# Fitting a minibinder to an arginine-rich surface

Arginine is an awkward partner: its charged tip wants water or a carboxylate, while its long stem can pack against hydrocarbon. This site on a putative ubiquitin-conjugating enzyme E2 from Trypanosoma mixes arginines with valine, threonine and tyrosine, so a binder must bury surface without stranding polar groups.

The target: MLSRIKRQQEEAQAATRSGGESAINQPGQKESMAVLRLKNDLDNLDGICSKVVIPDPDNMLRMKVTVRPSRPSIWHGGFFDFLLEFREEYPYEGPRVRYVGPNRVWHPNIEGSEFAEKEGMEKASRKTEWSVCLSFQTDWKPTFSLRDVIIMIELLFQDPNPDDPLHGTSKQAAQMMKDDPVRFRTKARYWMSGHYID

The starting 76-residue minibinder: GDLELAKIPVDLLIDGDPKIDRDKFVKVMAEFFPNVSKETFYEALEEVKDEITPEQFEEFKEVLDEIVEFKEKLKQ

Here is the predicted structure of the unmutated complex.
């Protein structure tokens, strides 16, 4: 399995280097390694509660994941959209994960949601400063799959980590979670409902 | 509107977090609520009565009353 994948990747890399628009770009040529892996990964989502859609069916490298946390999460009853952006190096590189709404979120591990109200979440999320802190972003392994990414996103709402915030509002949320958990839970619930209290 | 805001304290009570100090809960909720009427809080609580016991319903009603009373004190 691994050796076959590695050979296929080497063939794709060599063809790309031999010319800008190589013969591999001809109609009817083999799909990229990332797309082949993602097709397999999509078939292995049994038991996952989050909804996965591909907004543009011609672009398998961009997926939207909707998480609906259940009790005992403070965010139970909400829904939260994440945009996953894969590169052609997948699975050797992990996807970029961005929170895209629909509401701002008060969360120690999610940054940048404060722009949703003013600029629209999709427009704000195209700026480079929107990010989600996930453990795989520093320790990605090629054996990780789409399933693993989705589970790690779901865990943000079951086991938030106030000890590893990003910066900005996520740092403020992390500090509040430590110092004033009642206020934290209250603010988190108001924000996910679209009521952006201080 | 006001009903949706009033549901948040009710949901937090149902979650039953044993770490929530009742006095601190009342003060935090009073700070975050606009002048939402007692009747609106009761409406929110009524919507979940089938999910809780009658004893819980009365207990939660008492906490909501305290929130309203504390908000009135803050206006003075």
């Amino acid at each position: 399995m691994l050796s076959r994948i590695k050979r296929q990747q080497e063939e794709a890399q060599a063809a790309t280097r031999s010319g800008g628009e190589s013969a591999i770009n001809q109609p009817g040529q083999k799909e990229s390694m990332a797309v082949l892996r993602l097709k397999n990964d999509l078939d292995n989502l049994d038991g996952i509660c989050s909804k996965v859609v591909i907004p543009d069916p011609d672009n398998m490298l961009r997926m939207k994941v909707t998480v609906r946390p259940s009790r005992p999460s403070i965010w139970h009853g909400g829904f939260f959209d994440f945009l996953l952006e894969f590169r052609e190096e997948y699975p050797y590189e992990g996807p970029r994960v961005r929170y895209v709404g629909p509401n701002r979120v008060w969360h120690p591990n999610i940054e940048g949601s404060e722009f949703a109200e003013k600029e629209g979440m999709e427009k704000a999320s195209r700026k480079t400063e929107w990010s989600v802190c996930l453990s795989f972003q520093t320790d990605w392994k090629p054996t990780f799959s789409l399933r693993d990414v989705i589970i790690m996103i779901e865990l943000l709402f079951q086991d938030p980590n106030p000890d590893d915030p990003l910066h900005g509002t996520s740092k403020q949320a992390a500090q509040m979670m430590k110092d004033d958990p009642v206020r934290f839970r209250t603010k988190a619930r108001y924000w996910m409902s679209g009521h952006y209290i201080d | 509107g006001d009903l949706e805001l009033a549901k948040i304290p009710v949901d937090l009570l149902i979650d039953g977090d044993p770490k929530i100090d009742r006095d601190k809960f009342v003060k935090v909720m009073a700070e975050f609520f606009p002048n939402v009427s007692k009747e609106t809080f009761y409406e929110a609580l009524e919507e979940v009565k089938d999910e809780i016991t009658p004893e819980q319903f009365e207990e939660f009603k008492e906490v909501l009353d305290e929130i309203v009373e504390f908000k009135e004190k803050l206006k003075q």

All structures here are computed, and every effect on binding is a prediction drawn from them, not a measurement. Each round mutates the best binder so far, called the parent, and is compared with it. Mutated residues always belong to the binder, and their contact partners to the target.

## The second helix and its neighbors

Round 1 changes isoleucine 8 to histidine, valine 28 to phenylalanine and glutamate 31 to glutamine. Ile8, in the first helix, rests against the target's Arg189 and Tyr190. In the second, Val28 meets Val182 and Thr186, and Glu31 pairs with Arg183. The variant is predicted to bind more weakly. It cannot be placed reliably, so crowding and lost charge pairing are only possible explanations.

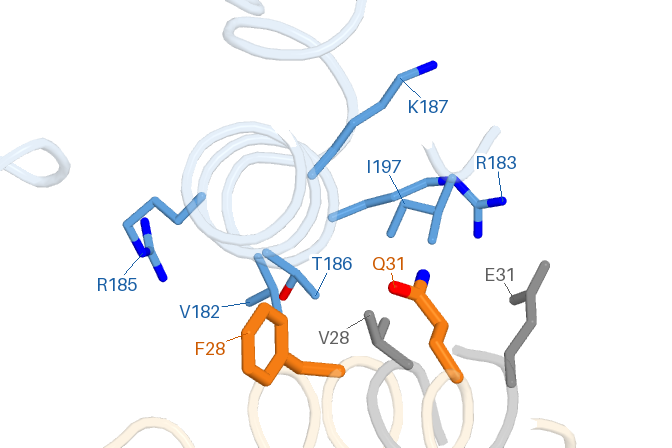
Valine 28 to phenylalanine and glutamate 31 to glutamine, overlaid on the parent's pose near Val182, Arg183 and Thr186, with old side chains gray, new ones orange and target residues blue. Throughout, dashed lines are the polar contacts of just the one model drawn; the discussion ignores those that don't recur across predictions.

Round 2 takes phenylalanine 25 to proline and valine 28 to lysine. Phe25 grazes Val182, which Val28 also covers. The result is a poorer predicted binder with no dependable pose. Proline may disrupt the helix, and lysine may bring charge into a sheltered spot.

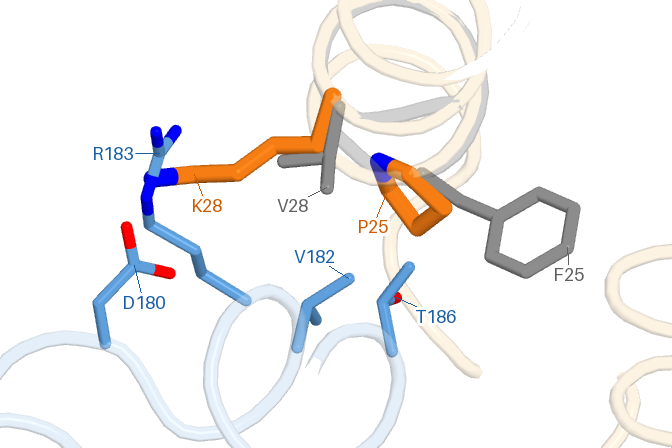
Valine 28 to lysine and phenylalanine 25 to proline, overlaid on the parent's pose near target Val182 and Thr186.

Round 3 combines aspartate 15 to glycine, methionine 29 to tyrosine and phenylalanine 32 to glutamine. Asp15 forms a salt bridge with target Arg71 and a hydrogen bond with target His76. Met29 touches Thr186, and Phe32 lies across Arg183, Thr186, Tyr190 and Ile197. The set is predicted to impair binding. Its contacts are uncertain, though glycine cannot replace aspartate's side-chain interactions.

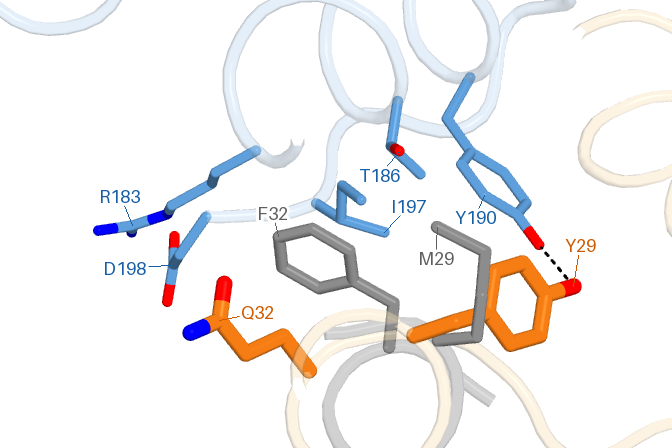
Phenylalanine 32 to glutamine and methionine 29 to tyrosine, near target Thr186 and Tyr190.

Round 4 changes aspartate 15 to lysine, glutamate 31 to aspartate and phenylalanine 32 to leucine, altering partners of Arg71, Arg183 and Tyr190. Predicted binding is weaker, and no clear pose emerges. Lysine facing Arg71 could be repulsive, but its effect is not isolated.

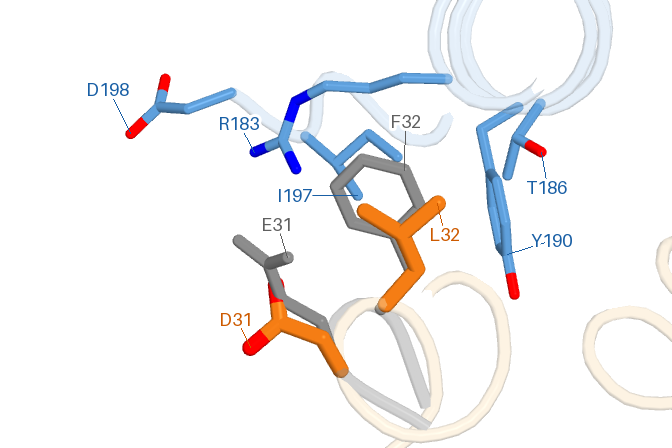
Phenylalanine 32 to leucine and glutamate 31 to aspartate, overlaid on the parent's pose near target Arg183 and Tyr190.

## The edges and the connecting loop

Round 5 takes leucine 5 to tyrosine and aspartate 17 to tyrosine. Leu5 leans on Tyr190 and His195, while Asp17 reaches from the loop to pair with Arg185. This is a poorer predicted binder, with unresolved placement. The rings may fit badly, or the lost charge may matter.

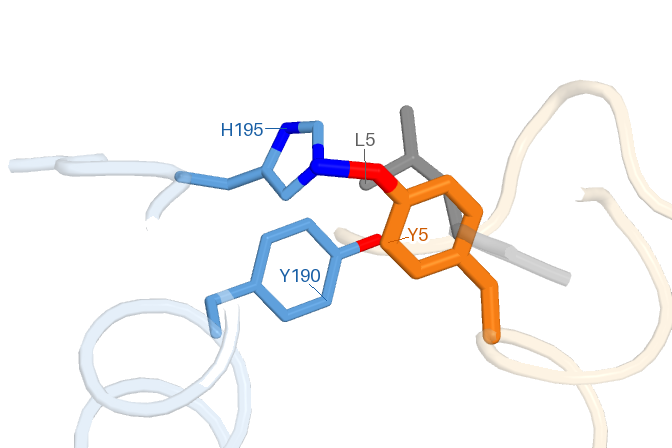
Leucine 5 to tyrosine, beside target Tyr190 and His195.

Round 6 changes aspartate 21 to asparagine and lysine 24 to arginine. Asp21, in the loop, has no lasting target contact; Lys24, in the second helix, bridges to Asp180. The variant is predicted to bind far more tightly and becomes the parent.

Arg24 keeps that bridge and also rests on Val182, despite lying near the positive Arg183. Asn21 finds no steady partner. Elsewhere, the binder's Phe33 gains Thr186, Phe32 trades Ile197 for Lys187, and Asp17 loses its bridge. Arginine's broad, flat tip plausibly combines charge pairing with packing, although either mutation could contribute.

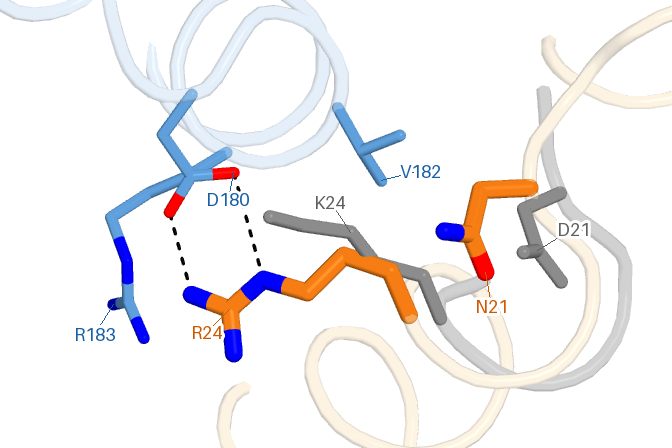
Lysine 24 to arginine and aspartate 21 to asparagine, with target Asp180, Val182 and Arg183.

## Along the first helix

Round 7 takes aspartate 11 to glutamate and leucine 12 to aspartate. Asp11 pairs with Arg189, and Leu12 nestles among Arg185, Thr186 and Arg189. The mutations are predicted to impair binding severely, leaving no trustworthy pose. Even among arginines, a carboxylate may be costly to bury where leucine sits.

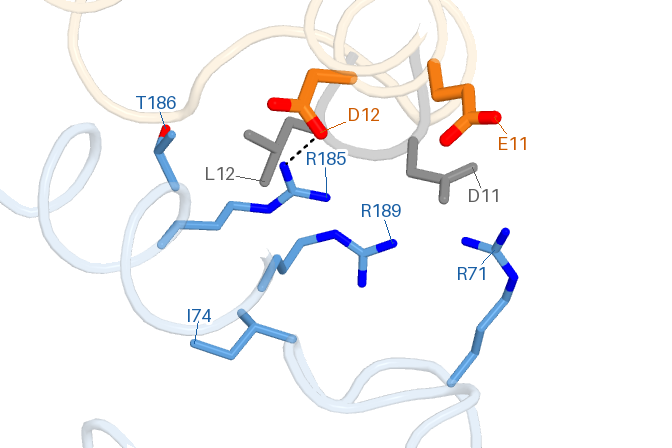
Leucine 12 to aspartate and aspartate 11 to glutamate, near target Arg185, Thr186 and Arg189.

Round 8 combines isoleucine 8 to proline, isoleucine 14 to methionine and arginine 24 to alanine. Ile8 covers Arg189 and Tyr190, Ile14 brushes Arg71, and Arg24 holds Asp180 and Val182. The variant is a much poorer predicted binder. Its placement is unclear, but a distorted helix and a missing salt bridge are reasonable suspects.

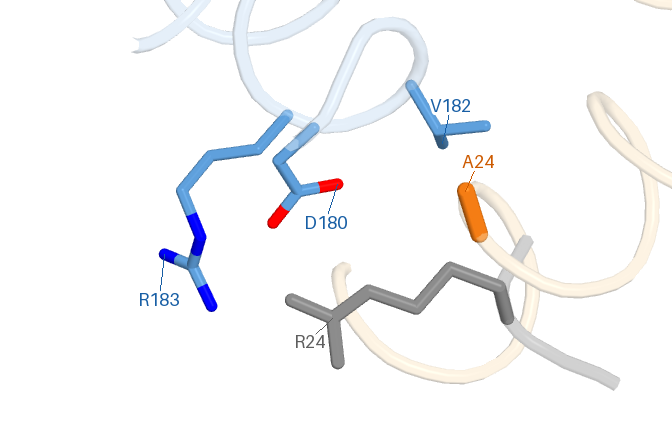
Arginine 24 to alanine, overlaid on the parent's pose near target Asp180 and Val182.

Round 9 changes isoleucine 8 to valine, aspartate 11 to isoleucine and glutamate 31 to methionine. The original residues supply packing on Tyr190 and bridges to Arg189 and Arg183. Predicted binding is far weaker, with no reliable geometry. Removing both acids may leave those arginines uncompensated.

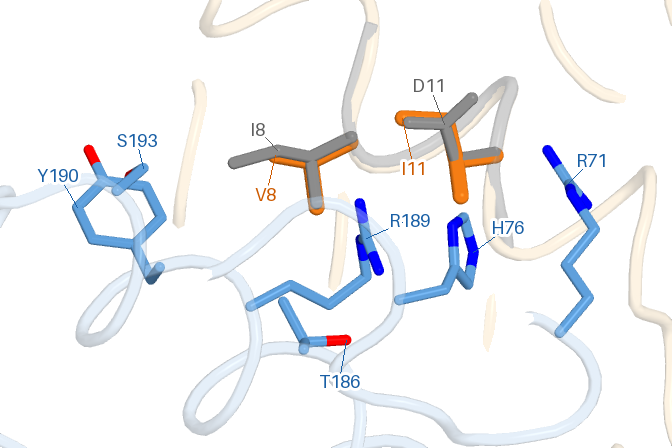
Isoleucine 8 to valine and aspartate 11 to isoleucine, overlaid on the parent's pose near target Arg189 and Tyr190.

Round 10 takes leucine 5 to alanine, glutamate 47 to lysine and valine 48 to methionine. Leu5 touches Tyr190 and His195; the others, in the third helix, make no regular contact. Predicted binding is about the same, and the parent stays. Ala5 loses touch with the target and the binder's Phe32 and Phe33 shed some packing, while Asp17 regains Arg185 and Ile20 meets Val182. These shifts may offset one another.

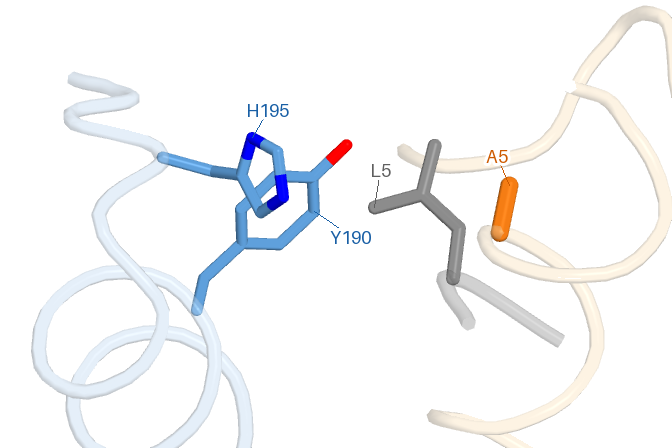
Leucine 5 to alanine, beside target Tyr190 and His195.

Round 11 changes leucine 12 to phenylalanine and phenylalanine 33 to tyrosine. Leu12 contacts Arg185, Thr186 and Arg189, and Phe33 touches Thr186 and Tyr190. The variant is predicted to bind much more weakly. Phe12 retains only Arg185, Tyr33 retains only Tyr190, and the binder's Glu31 loses its bridge. The larger side chains may spoil the fit around Thr186, outweighing gains such as a bridge from Asp15 to Arg185.

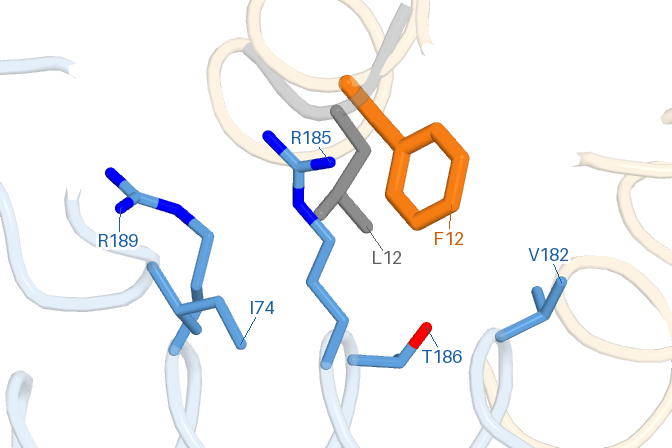
Leucine 12 to phenylalanine, near target Arg185, Thr186 and Arg189.

Round 12 combines isoleucine 8 to alanine, aspartate 15 to glutamate and arginine 24 to isoleucine, whose original partners include Tyr190, Arg71 and Asp180, respectively. This far poorer predicted binder has no convincing pose. Lost packing, altered carboxylate reach and lost charge pairing could each play a part.

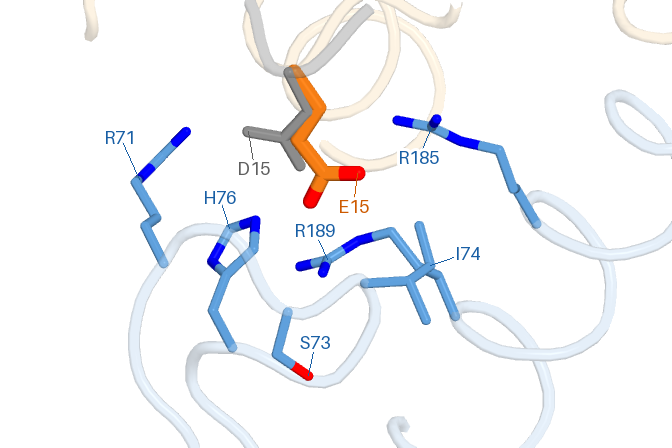
Aspartate 15 to glutamate, overlaid on the parent's pose near target Arg71 and His76.

## Around the target's Thr186

Round 13 takes proline 18 to tyrosine, methionine 29 to glutamine and glutamate 47 to lysine. Of these, only Met29 consistently touches the target, at Thr186. The set is predicted to improve binding, and all three mutations pass into the new parent.

Gln29 hydrogen-bonds to Thr186, while Tyr18 and Lys47 have no steady partners. The binder's Asp17 recovers Arg185 and Ile20 reaches Val182, although Leu5 leaves Tyr190 and Phe33 leaves Thr186. An amide can satisfy threonine's hydroxyl better than methionine can, which is an appealing explanation, but the accompanying mutations may also help.

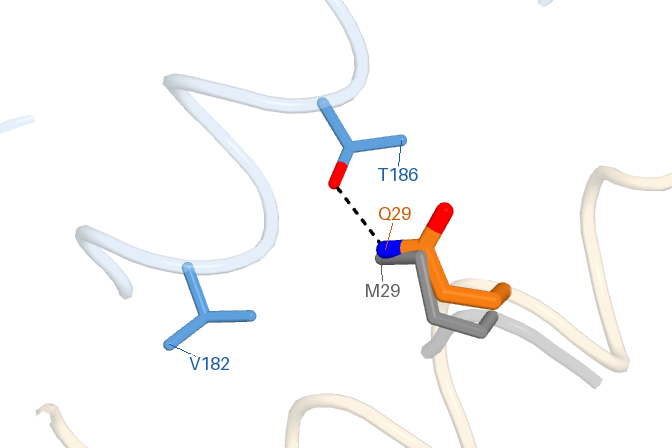
Methionine 29 to glutamine, beside target Val182 and Thr186.

Round 14 changes aspartate 17 to asparagine and phenylalanine 32 to alanine. Asp17 pairs with Arg185, and Phe32 now spans Arg183, Thr186, Tyr190, Ile197 and Asp198. Predicted binding is essentially unchanged, so neither mutation is kept. Asn17 hydrogen-bonds to Arg185, which the binder's Leu12 also picks up. Ala32 only skims Tyr190 and Ile197, and Glu31 loses its bridge. The contacts do not explain why losing so much packing costs so little.

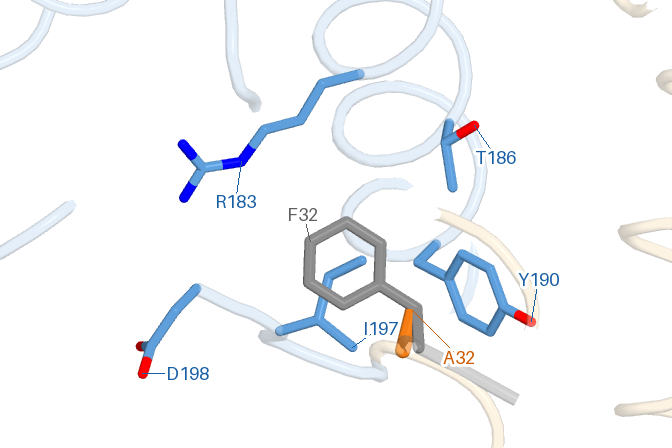
Phenylalanine 32 to alanine, near target Arg183, Tyr190 and Ile197.

Round 15 takes arginine 24 to lysine and glutamine 29 to methionine, restoring the starting residues opposite Asp180 and Thr186. The variant is predicted to bind far more weakly. Lys24 keeps arginine's partners, while Met29 exchanges the hydrogen bond for packing. Since the other inherited mutations remain, at least one of Arg24 and Gln29 appears important. The hydrogen bond is the visible difference, but this round cannot divide the credit.

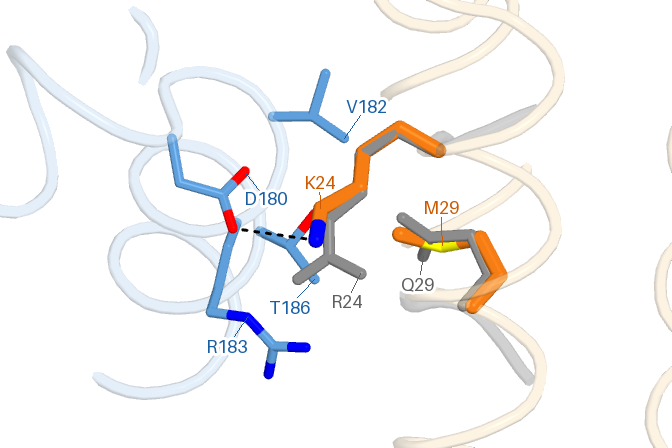
Arginine 24 to lysine and glutamine 29 to methionine, near target Asp180, Val182 and Thr186.

Round 16 changes leucine 12 to arginine and phenylalanine 32 to histidine. Leu12 sits against Thr186 and Arg189, and Phe32 covers the patch around Tyr190. The result is a much poorer predicted binder that cannot be positioned with confidence. Arg12 would probably face like charges, and histidine may carry a burial cost of its own.

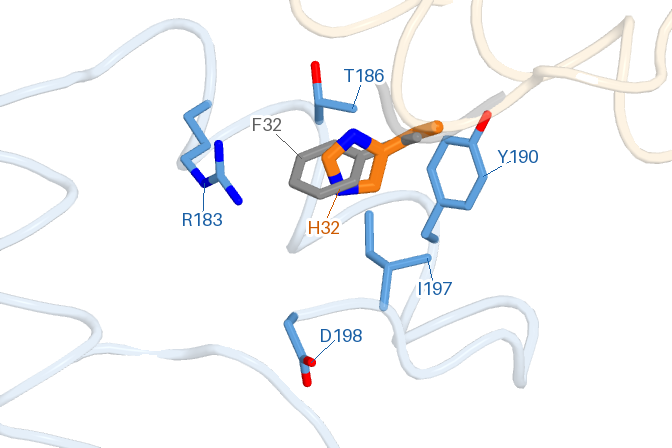
Phenylalanine 32 to histidine, overlaid on the parent's pose near target Thr186, Tyr190 and Ile197.

## The whole interface

The best design comes from round 13 and is predicted to bind far more tightly than the start, with a confidently modeled interface. It carries Asn21 and Arg24 from round 6, plus Tyr18, Gln29 and Lys47.

Its sequence: GDLELAKIPVDLLIDGDYKINRDRFVKVQAEFFPNVSKETFYEALEKVKDEITPEQFEEFKEVLDEIVEFKEKLKQ

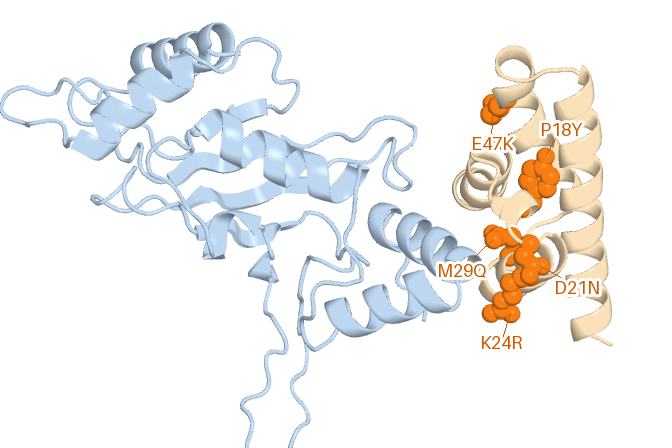
The final complex, with the target pale blue, the binder pale orange and side chains that differ from the start as orange spheres.

The predictions most directly favor the pairing of binder Arg24, against Asp180 and Val182, with Gln29, hydrogen-bonded to Thr186. They also favor keeping aliphatic side chains at positions 8, 12 and 28 against the target helix, and acids at 11, 15 and 31 facing Arg189, Arg71 and Arg183, although that evidence comes from combined mutations. Positions 5, 17 and 32 look more forgiving: alanine at 5, or asparagine at 17 with alanine at 32, appears in variants with little predicted change.

The predictions argue against proline within the contacting helices, charge or extra bulk at 12 and 28, and stripping away the acids that answer the target's arginines.